# Substitutions in a nanobody designed against a GAF domain-containing protein

The target is a GAF domain-containing protein from Actinomycetota, and the sequence used may be one domain of it.

Target sequence: MRACGLEALERILSDDGEPDDVLRSAVGALAEEPALVWAGVAFLEENELELGPQAGEPDEARRRRFPIVYNGSPVGELWVDGDSDSDFLAHVADLLSTHVLIGWDTRGERWDP

Starting nanobody (VHH): ELQLVESGGGLVQAGGSLTVSCAASGDIKDLYSMGWSRQAPGKERELVAEILGGGVTLYADTVKGRFTISRDNAKNTLYLQMNSLKPEDTAMYYCAAMLLYSGKLGFDHWGQGTQVTVSG

Numbering is sequential along each chain, not by an antibody scheme. The target site spans strand residues L44, L49, R64 to P67, V69, P74, G76 and E77, loop residues E45 to E48 and G72, and helix residues S86, D87 and A90. All structures and binding outcomes here come from computation, not measurement.

At the start, the binder's CDR1 residue Y32 lies against target P67, P74 and E77. In CDR2, E50 forms a salt bridge with target R65, and V56 meets target N47 and E48. CDR3 reaches from target V69 to the helix, its G106 backbone hydrogen-bonding to that of target R65. Each trial modifies the parent sequence, the best binder design so far.

## 1. Positions 58, 100 and 103

Is it correct to say that substituting L to H at position 58, L to W at 100 and G to F at 103 outperforms the parent sequence? No; it is predicted to underperform badly. Binder L58 grazes target R65, L100 rests on target V69 and P74, and G103 has a backbone hydrogen bond with target S86. The variant has no reliable placement. Crowding is plausible, but no single substitution can be blamed.

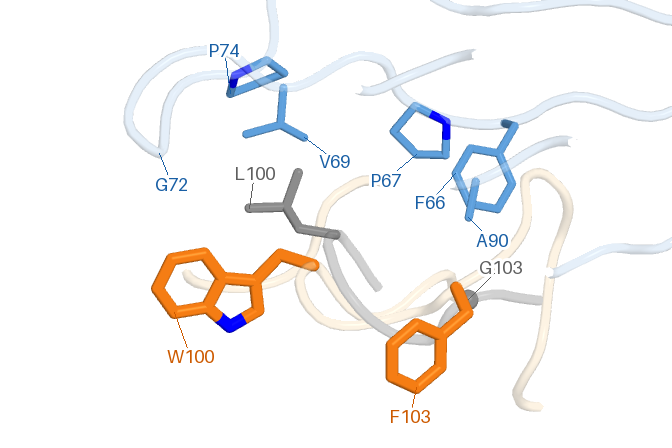
L to W at 100 and G to F at 103, overlaid on the parent pose near target V69, P74 and A90, with old side chains gray, new ones orange and target residues blue. Dashes in these pictures mark polar contacts in a single prediction; only those that persist from model to model count as bonds in the text.

## 2. Positions 56, 100 and 103

Might V to T at position 56, L to Y at 100 and G to F at 103 weaken binding? Yes, far poorer binding is expected. Binder V56 meets target N47 and E48 in the parent sequence, but the variant's contacts are uncertain. Threonine is about valine's size, so suspicion falls more on the aromatic rings.

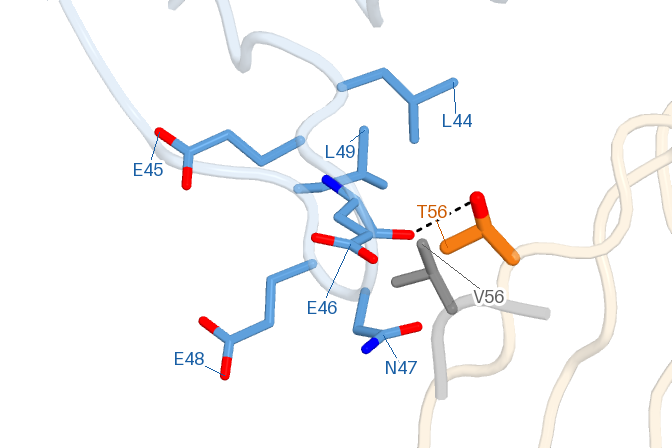
V to T at 56, beside target N47 and E48.

## 3. Position 103

Where does G to T at position 103 land relative to the parent sequence? On par in predicted binding, so it is not kept. The backbone hydrogen bond with target S86 survives, suggesting that it does not require glycine.

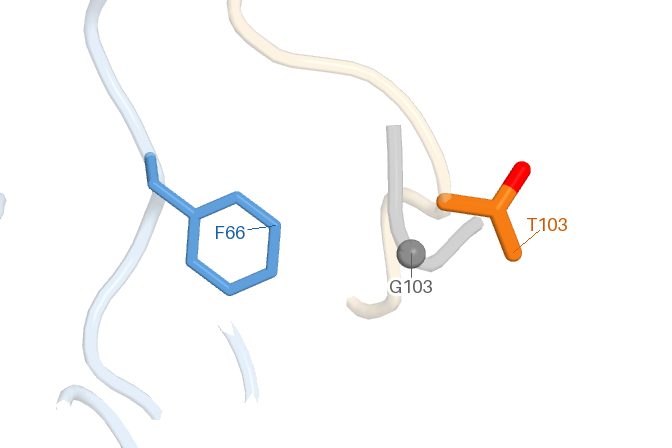
G to T at 103, beside target F66.

## 4. Positions 98, 100 and 104

Does a variant with M to D at position 98, L to G at 100 and K to P at 104 outperform the parent sequence? No; its computed binding is far worse. Binder M98 and L100 cover target P67, V69 and P74, while K104 brushes target F66. No convincing complex emerges afterward, perhaps because hydrophobic cover disappears or proline constrains the loop.

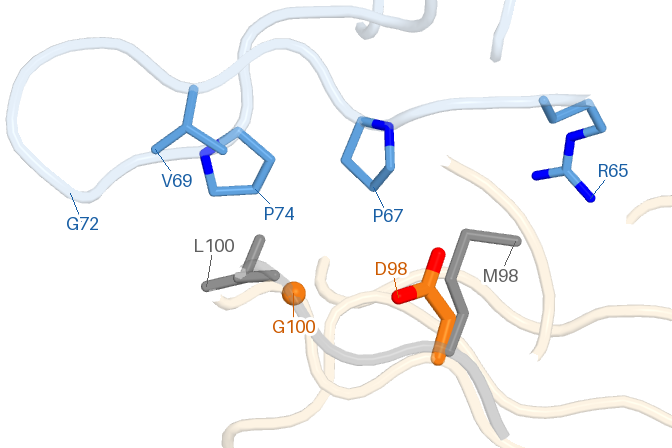
L to G at 100 and M to D at 98, overlaid on the parent pose near target P67, V69 and P74.

## 5. Positions 32 and 101

Should we expect poorer binding from Y to I at position 32 and Y to W at 101? Yes, the predicted loss is large. Binder Y32 hydrogen-bonds to target E77, and binder Y101 leans on target V69. The variant cannot be placed confidently. Isoleucine lacks tyrosine's ring and hydroxyl, though the larger tryptophan may also contribute.

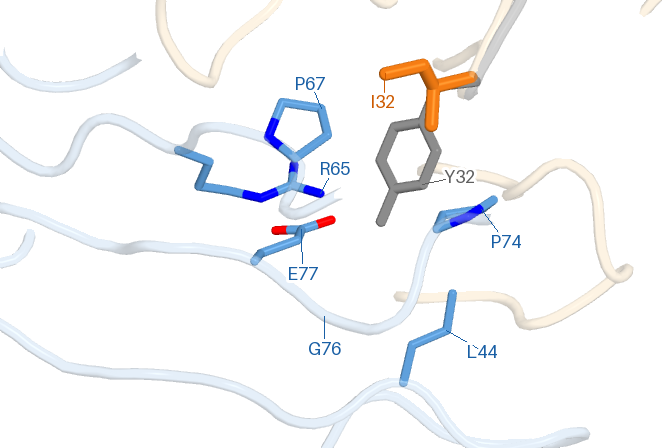
Y to I at 32, overlaid on the parent pose near target P67, P74 and E77.

## 6. Position 100

Where does L to D at position 100 leave the design? Far below the parent sequence in predicted binding. Leucine's contact with target V69 and P74 gives way to an uncertain pose. A likely reason is that aspartate would shed water against a nonpolar patch that offers its charge no partner.

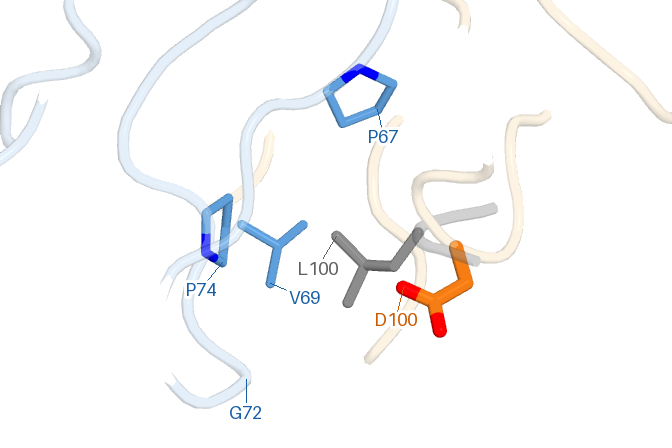
L to D at 100, overlaid on the parent pose near target V69 and P74.

## 7. Positions 32 and 58

Is it fair to say that Y to D at position 32 with L to E at 58 beats the parent sequence? No; modelled binding is much weaker, with no dependable pose. Aspartate removes the ring from target P67 and P74 and may repel target E77. Binder L58 only skims target R65, but its share cannot be separated.

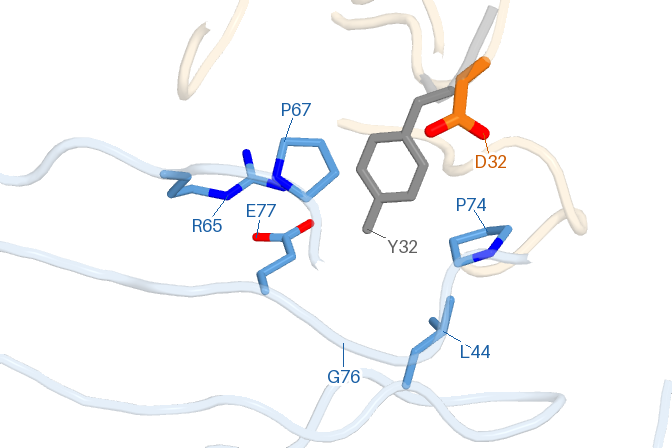
Y to D at 32, overlaid on the parent pose near target P67, P74 and E77.

## 8. Position 105

Might the variant with L to S at position 105 bind more poorly? No; it is predicted to bind better and becomes the parent sequence. Leucine touches target R64, F66, S86 and L89. Serine stays against target R64 and F66 and adds a hydrogen bond to R64. A small polar residue seems to suit this strand better, despite covering less surface.

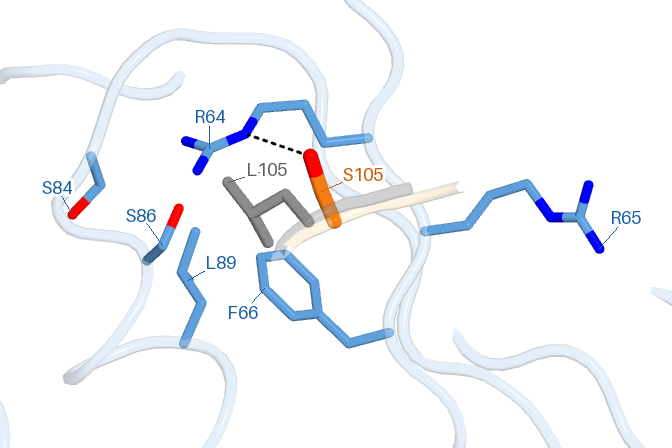
L to S at 105, among target R64, F66, S86 and L89.

## 9. Positions 53 and 103

Where do G to M at position 53 and G to T at 103 land? Above the parent sequence in predicted binding, and both carry forward. Binder G103 by now only grazes the target, whereas threonine settles against target A90. Binder M53, like the glycine, makes no lasting contact. The A90 contact may help, but threonine alone is neutral in trial 3, so credit remains unassigned.

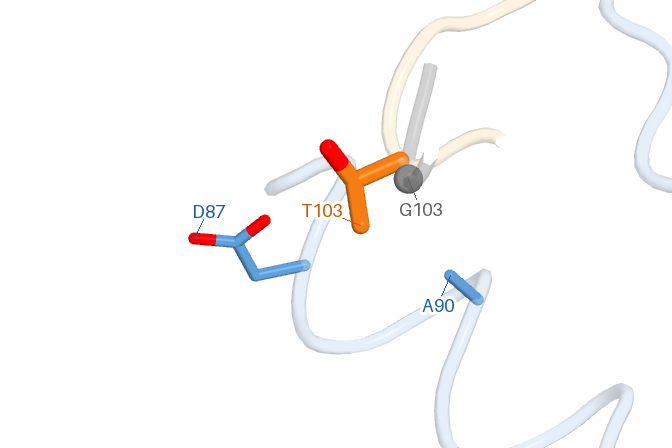
G to T at 103, beside target D87 and A90.

## 10. Position 32

Does Y to K at position 32 outperform the parent sequence? No; predicted binding falls sharply. Lysine could in principle pair with target E77, yet no credible pose results. A positive charge apparently cannot replace tyrosine's hydrogen bond and its ring against target P67 and P74.

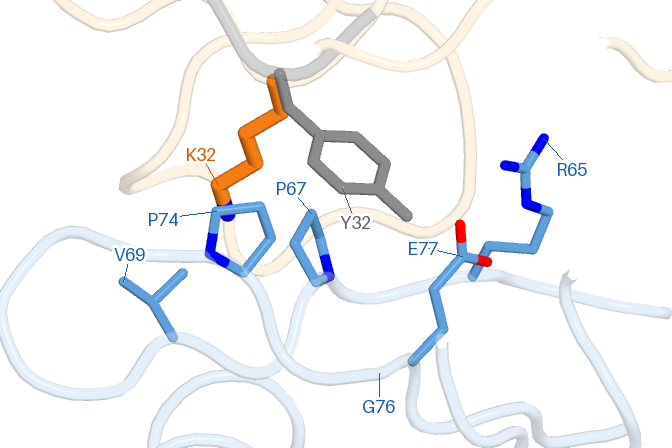
Y to K at 32, overlaid on the parent pose near target P67, P74 and E77.

## 11. Position 100

Might L to W at position 100 weaken binding? Yes, much poorer binding is expected. Tryptophan keeps target V69 but loses P74. Binder Y101 also leaves target V69, and binder T103 leaves target A90. The large ring appears to displace CDR3, so hydrophobicity without the matching shape seems insufficient.

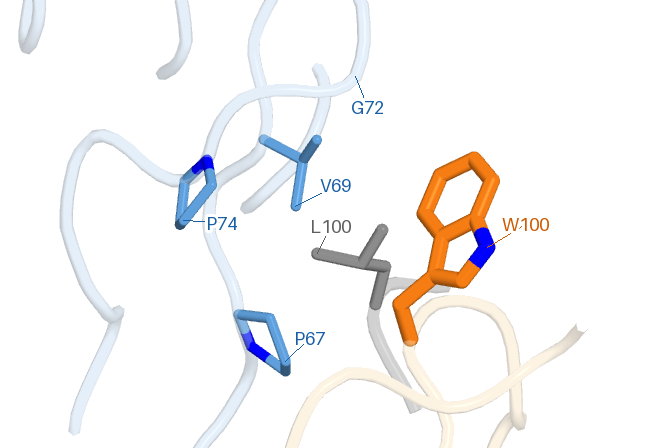
L to W at 100, near target V69 and P74.

## 12. Positions 32 and 101

Where does Y to M at position 32 with Y to H at 101 stand? Far below the parent sequence, by prediction. The tyrosines together cover target P67, V69, P74 and E77, and without them placement is unreliable. Methionine lacks the hydroxyl and histidine offers less nonpolar surface, so either could be responsible.

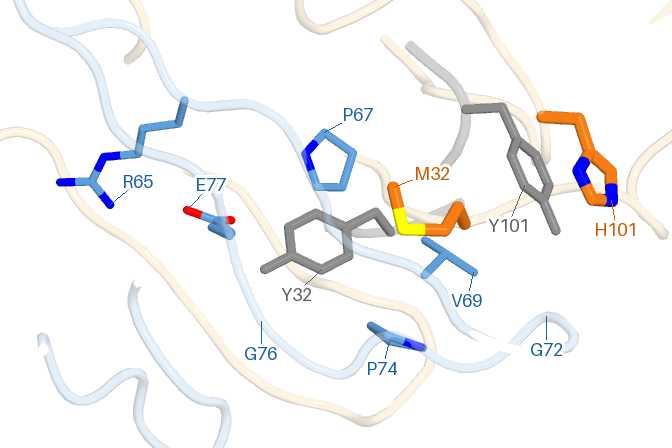
Y to M at 32 and Y to H at 101, near target P67, V69 and E77.

## 13. Positions 102, 103 and 105

Can we say that S to N at position 102, T to P at 103 and S to G at 105 improve on the parent sequence? No; predicted performance is on par, and none is kept. Binder N102 loses serine's faint contacts, P103 only brushes target A90, and G105 trades packing for a backbone hydrogen bond with target R65. Binder M53 and L58 gain contacts while Y32, V56 and L100 lose some, so the changes may cancel.

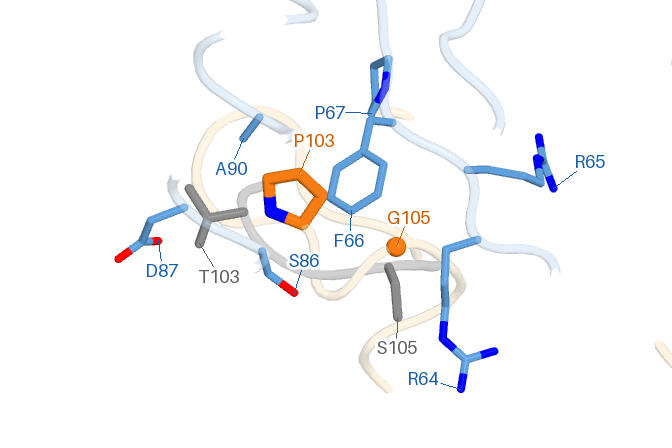
T to P at 103 and S to G at 105, near target R65, F66 and A90.

## 14. Positions 100 and 103

Would L to Y at position 100 and T to F at 103 be expected to hurt binding? Yes, the computed drop is large. Binder L100 fits against target V69 and P74, and T103 against target A90, but the variant has no trustworthy pose. As in trial 2, the rings may be too bulky.

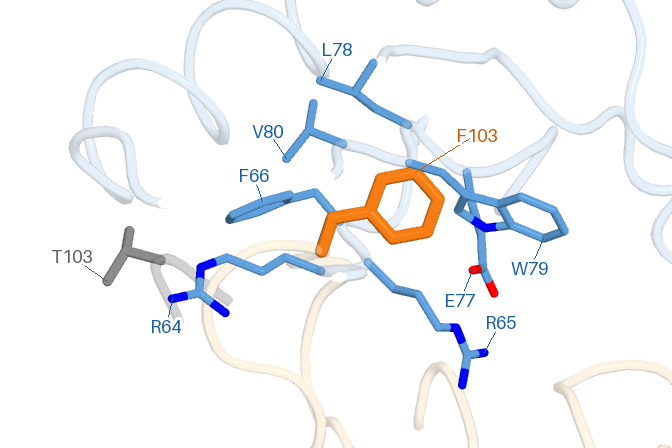
T to F at 103, overlaid on the parent pose, with target R64 to F66 and E77 to V80.

## 15. Positions 56 and 105

Where do V to A at position 56 and S to G at 105 place the design? Above the parent sequence in modelled binding, so both are kept. Alanine retains target N47 but loses E48. Glycine exchanges serine's packing against target R64 and F66 for a hydrogen bond between its backbone and that of target R65. Glycine's flexibility may ease that pairing, though its effect is not isolated.

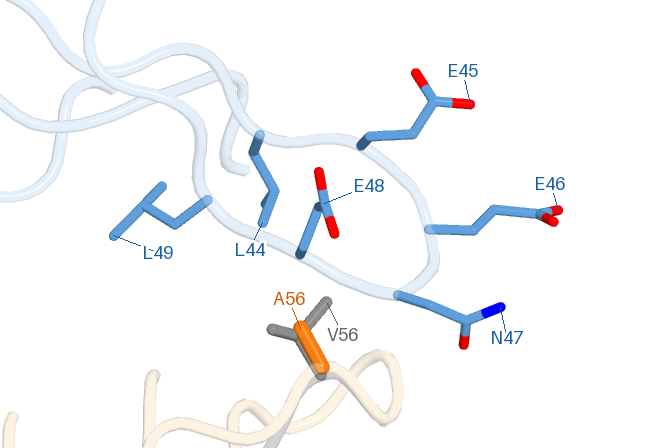
V to A at 56, beside target N47 and E48.

## 16. Positions 32, 56 and 98

Does combining Y to H at position 32, A to H at 56 and M to W at 98 outperform the parent sequence? No; it is predicted to do far worse. Binder H32 keeps target P67 and E77 but loses P74. Binder H56 trades target N47 for hydrogen bonds to E48 and L49, binder W98 spreads beyond target P67 to R65, F66 and E77, and binder T103 hydrogen-bonds to target D87. These richer contacts do not explain the decline.

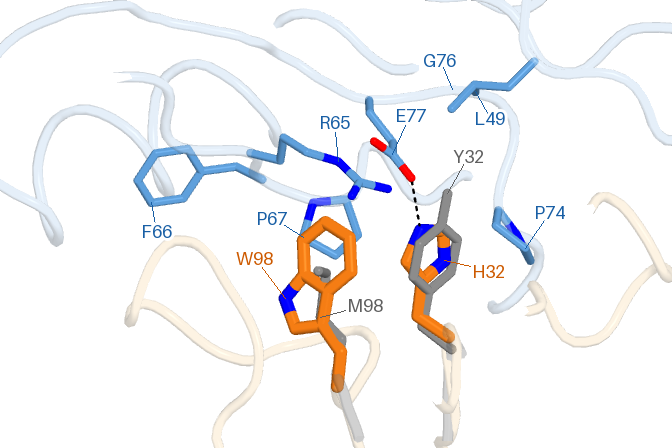
Y to H at 32 and M to W at 98, near target R65, P67 and E77.

## 17. Positions 57 and 105

Might T to L at position 57 and G to E at 105 weaken binding? Yes, far poorer binding is expected. Glutamate meets target R64 and F66 and forms a salt bridge with R64, but glycine's backbone bond to target R65 disappears. Binder residue 57 loses its slight touch on target N47, and binder L52 leaves target L44. The salt bridge apparently cannot offset the other changes.

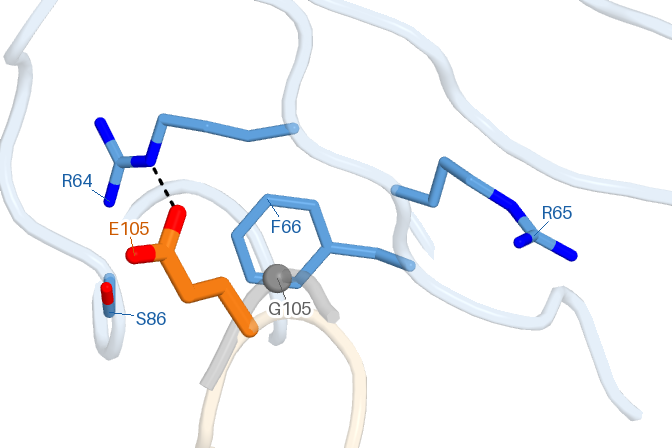
G to E at 105, near target R64, R65 and F66.

## 18. Positions 56, 57 and 99

Where do A to V at position 56, T to L at 57 and L to D at 99 land? Above the parent sequence in predicted binding, and all carry forward. Valine regains target E48, binder L57 makes no steady contact, and D99, like leucine, skims target P67. Elsewhere, binder M53 reaches target P74, L100 reaches target G72, and K104 gains a backbone hydrogen bond with target R64, so the benefit may be partly indirect. Binder L57 and the lost contact with target L44 both recur here, which points toward glutamate as the problem in trial 17.

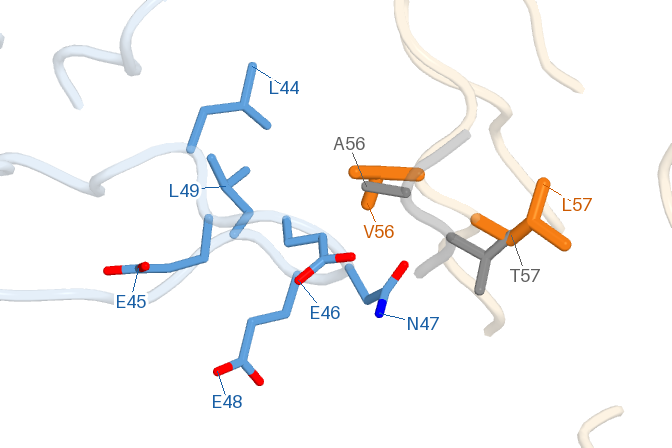
A to V at 56 and T to L at 57, beside target N47 and E48.

## 19. Positions 99, 104 and 105

Is it correct that D to Y at position 99, K to G at 104 and G to S at 105 outperform the parent sequence? No; predicted binding is far weaker. Binder residue 99 still only grazes target P67, while residues 104 and 105 lose their backbone bonds to target R64 and R65. Serine touches target F66 and hydrogen-bonds to R64, and binder G106 takes over the pairing with target R65. This shifted arrangement, or a looser loop, may be less favorable.

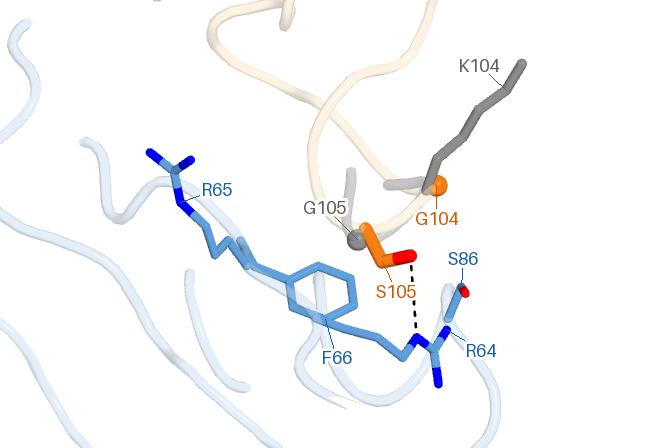
G to S at 105 and K to G at 104, near target R64, R65 and S86.

## What the target wants

The best design comes from trial 18 and is predicted to bind far better than the start, differing by M53, L57, D99, T103 and G105.

Final sequence: ELQLVESGGGLVQAGGSLTVSCAASGDIKDLYSMGWSRQAPGKERELVAEILMGGVLLYADTVKGRFTISRDNAKNTLYLQMNSLKPEDTAMYYCAAMDLYSTKGGFDHWGQGTQVTVSG

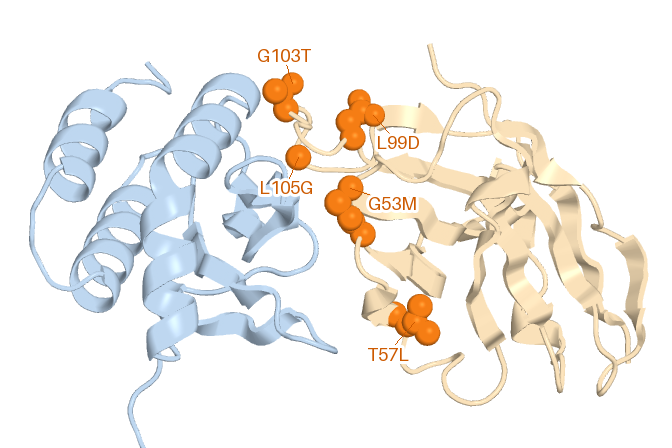
The final complex, with the target pale blue, the binder pale orange and side chains that differ from the start as orange spheres.

The predictions favor a close fit over target P67, V69 and P74. Binder position 32 does best with tyrosine, which also hydrogen-bonds to target E77, and position 100 with a medium-sized hydrophobic leucine. Binder M98 and Y101 complete that cover, and E50 pairs with target R65, though none of these is tested alone.

Along target R64 and R65, the predictions favor backbone hydrogen bonds from binder positions 104 and 105, with a small residue at 105, glycine in the best design. Modest side chains appear to suit binder positions 103, against target A90, and 56, against target N47 and E48.

They disfavor replacing binder Y32, putting charge or a large ring at 100, and probably adding bulk at 105. Extra contacts or a new salt bridge do not by themselves promise better predicted binding.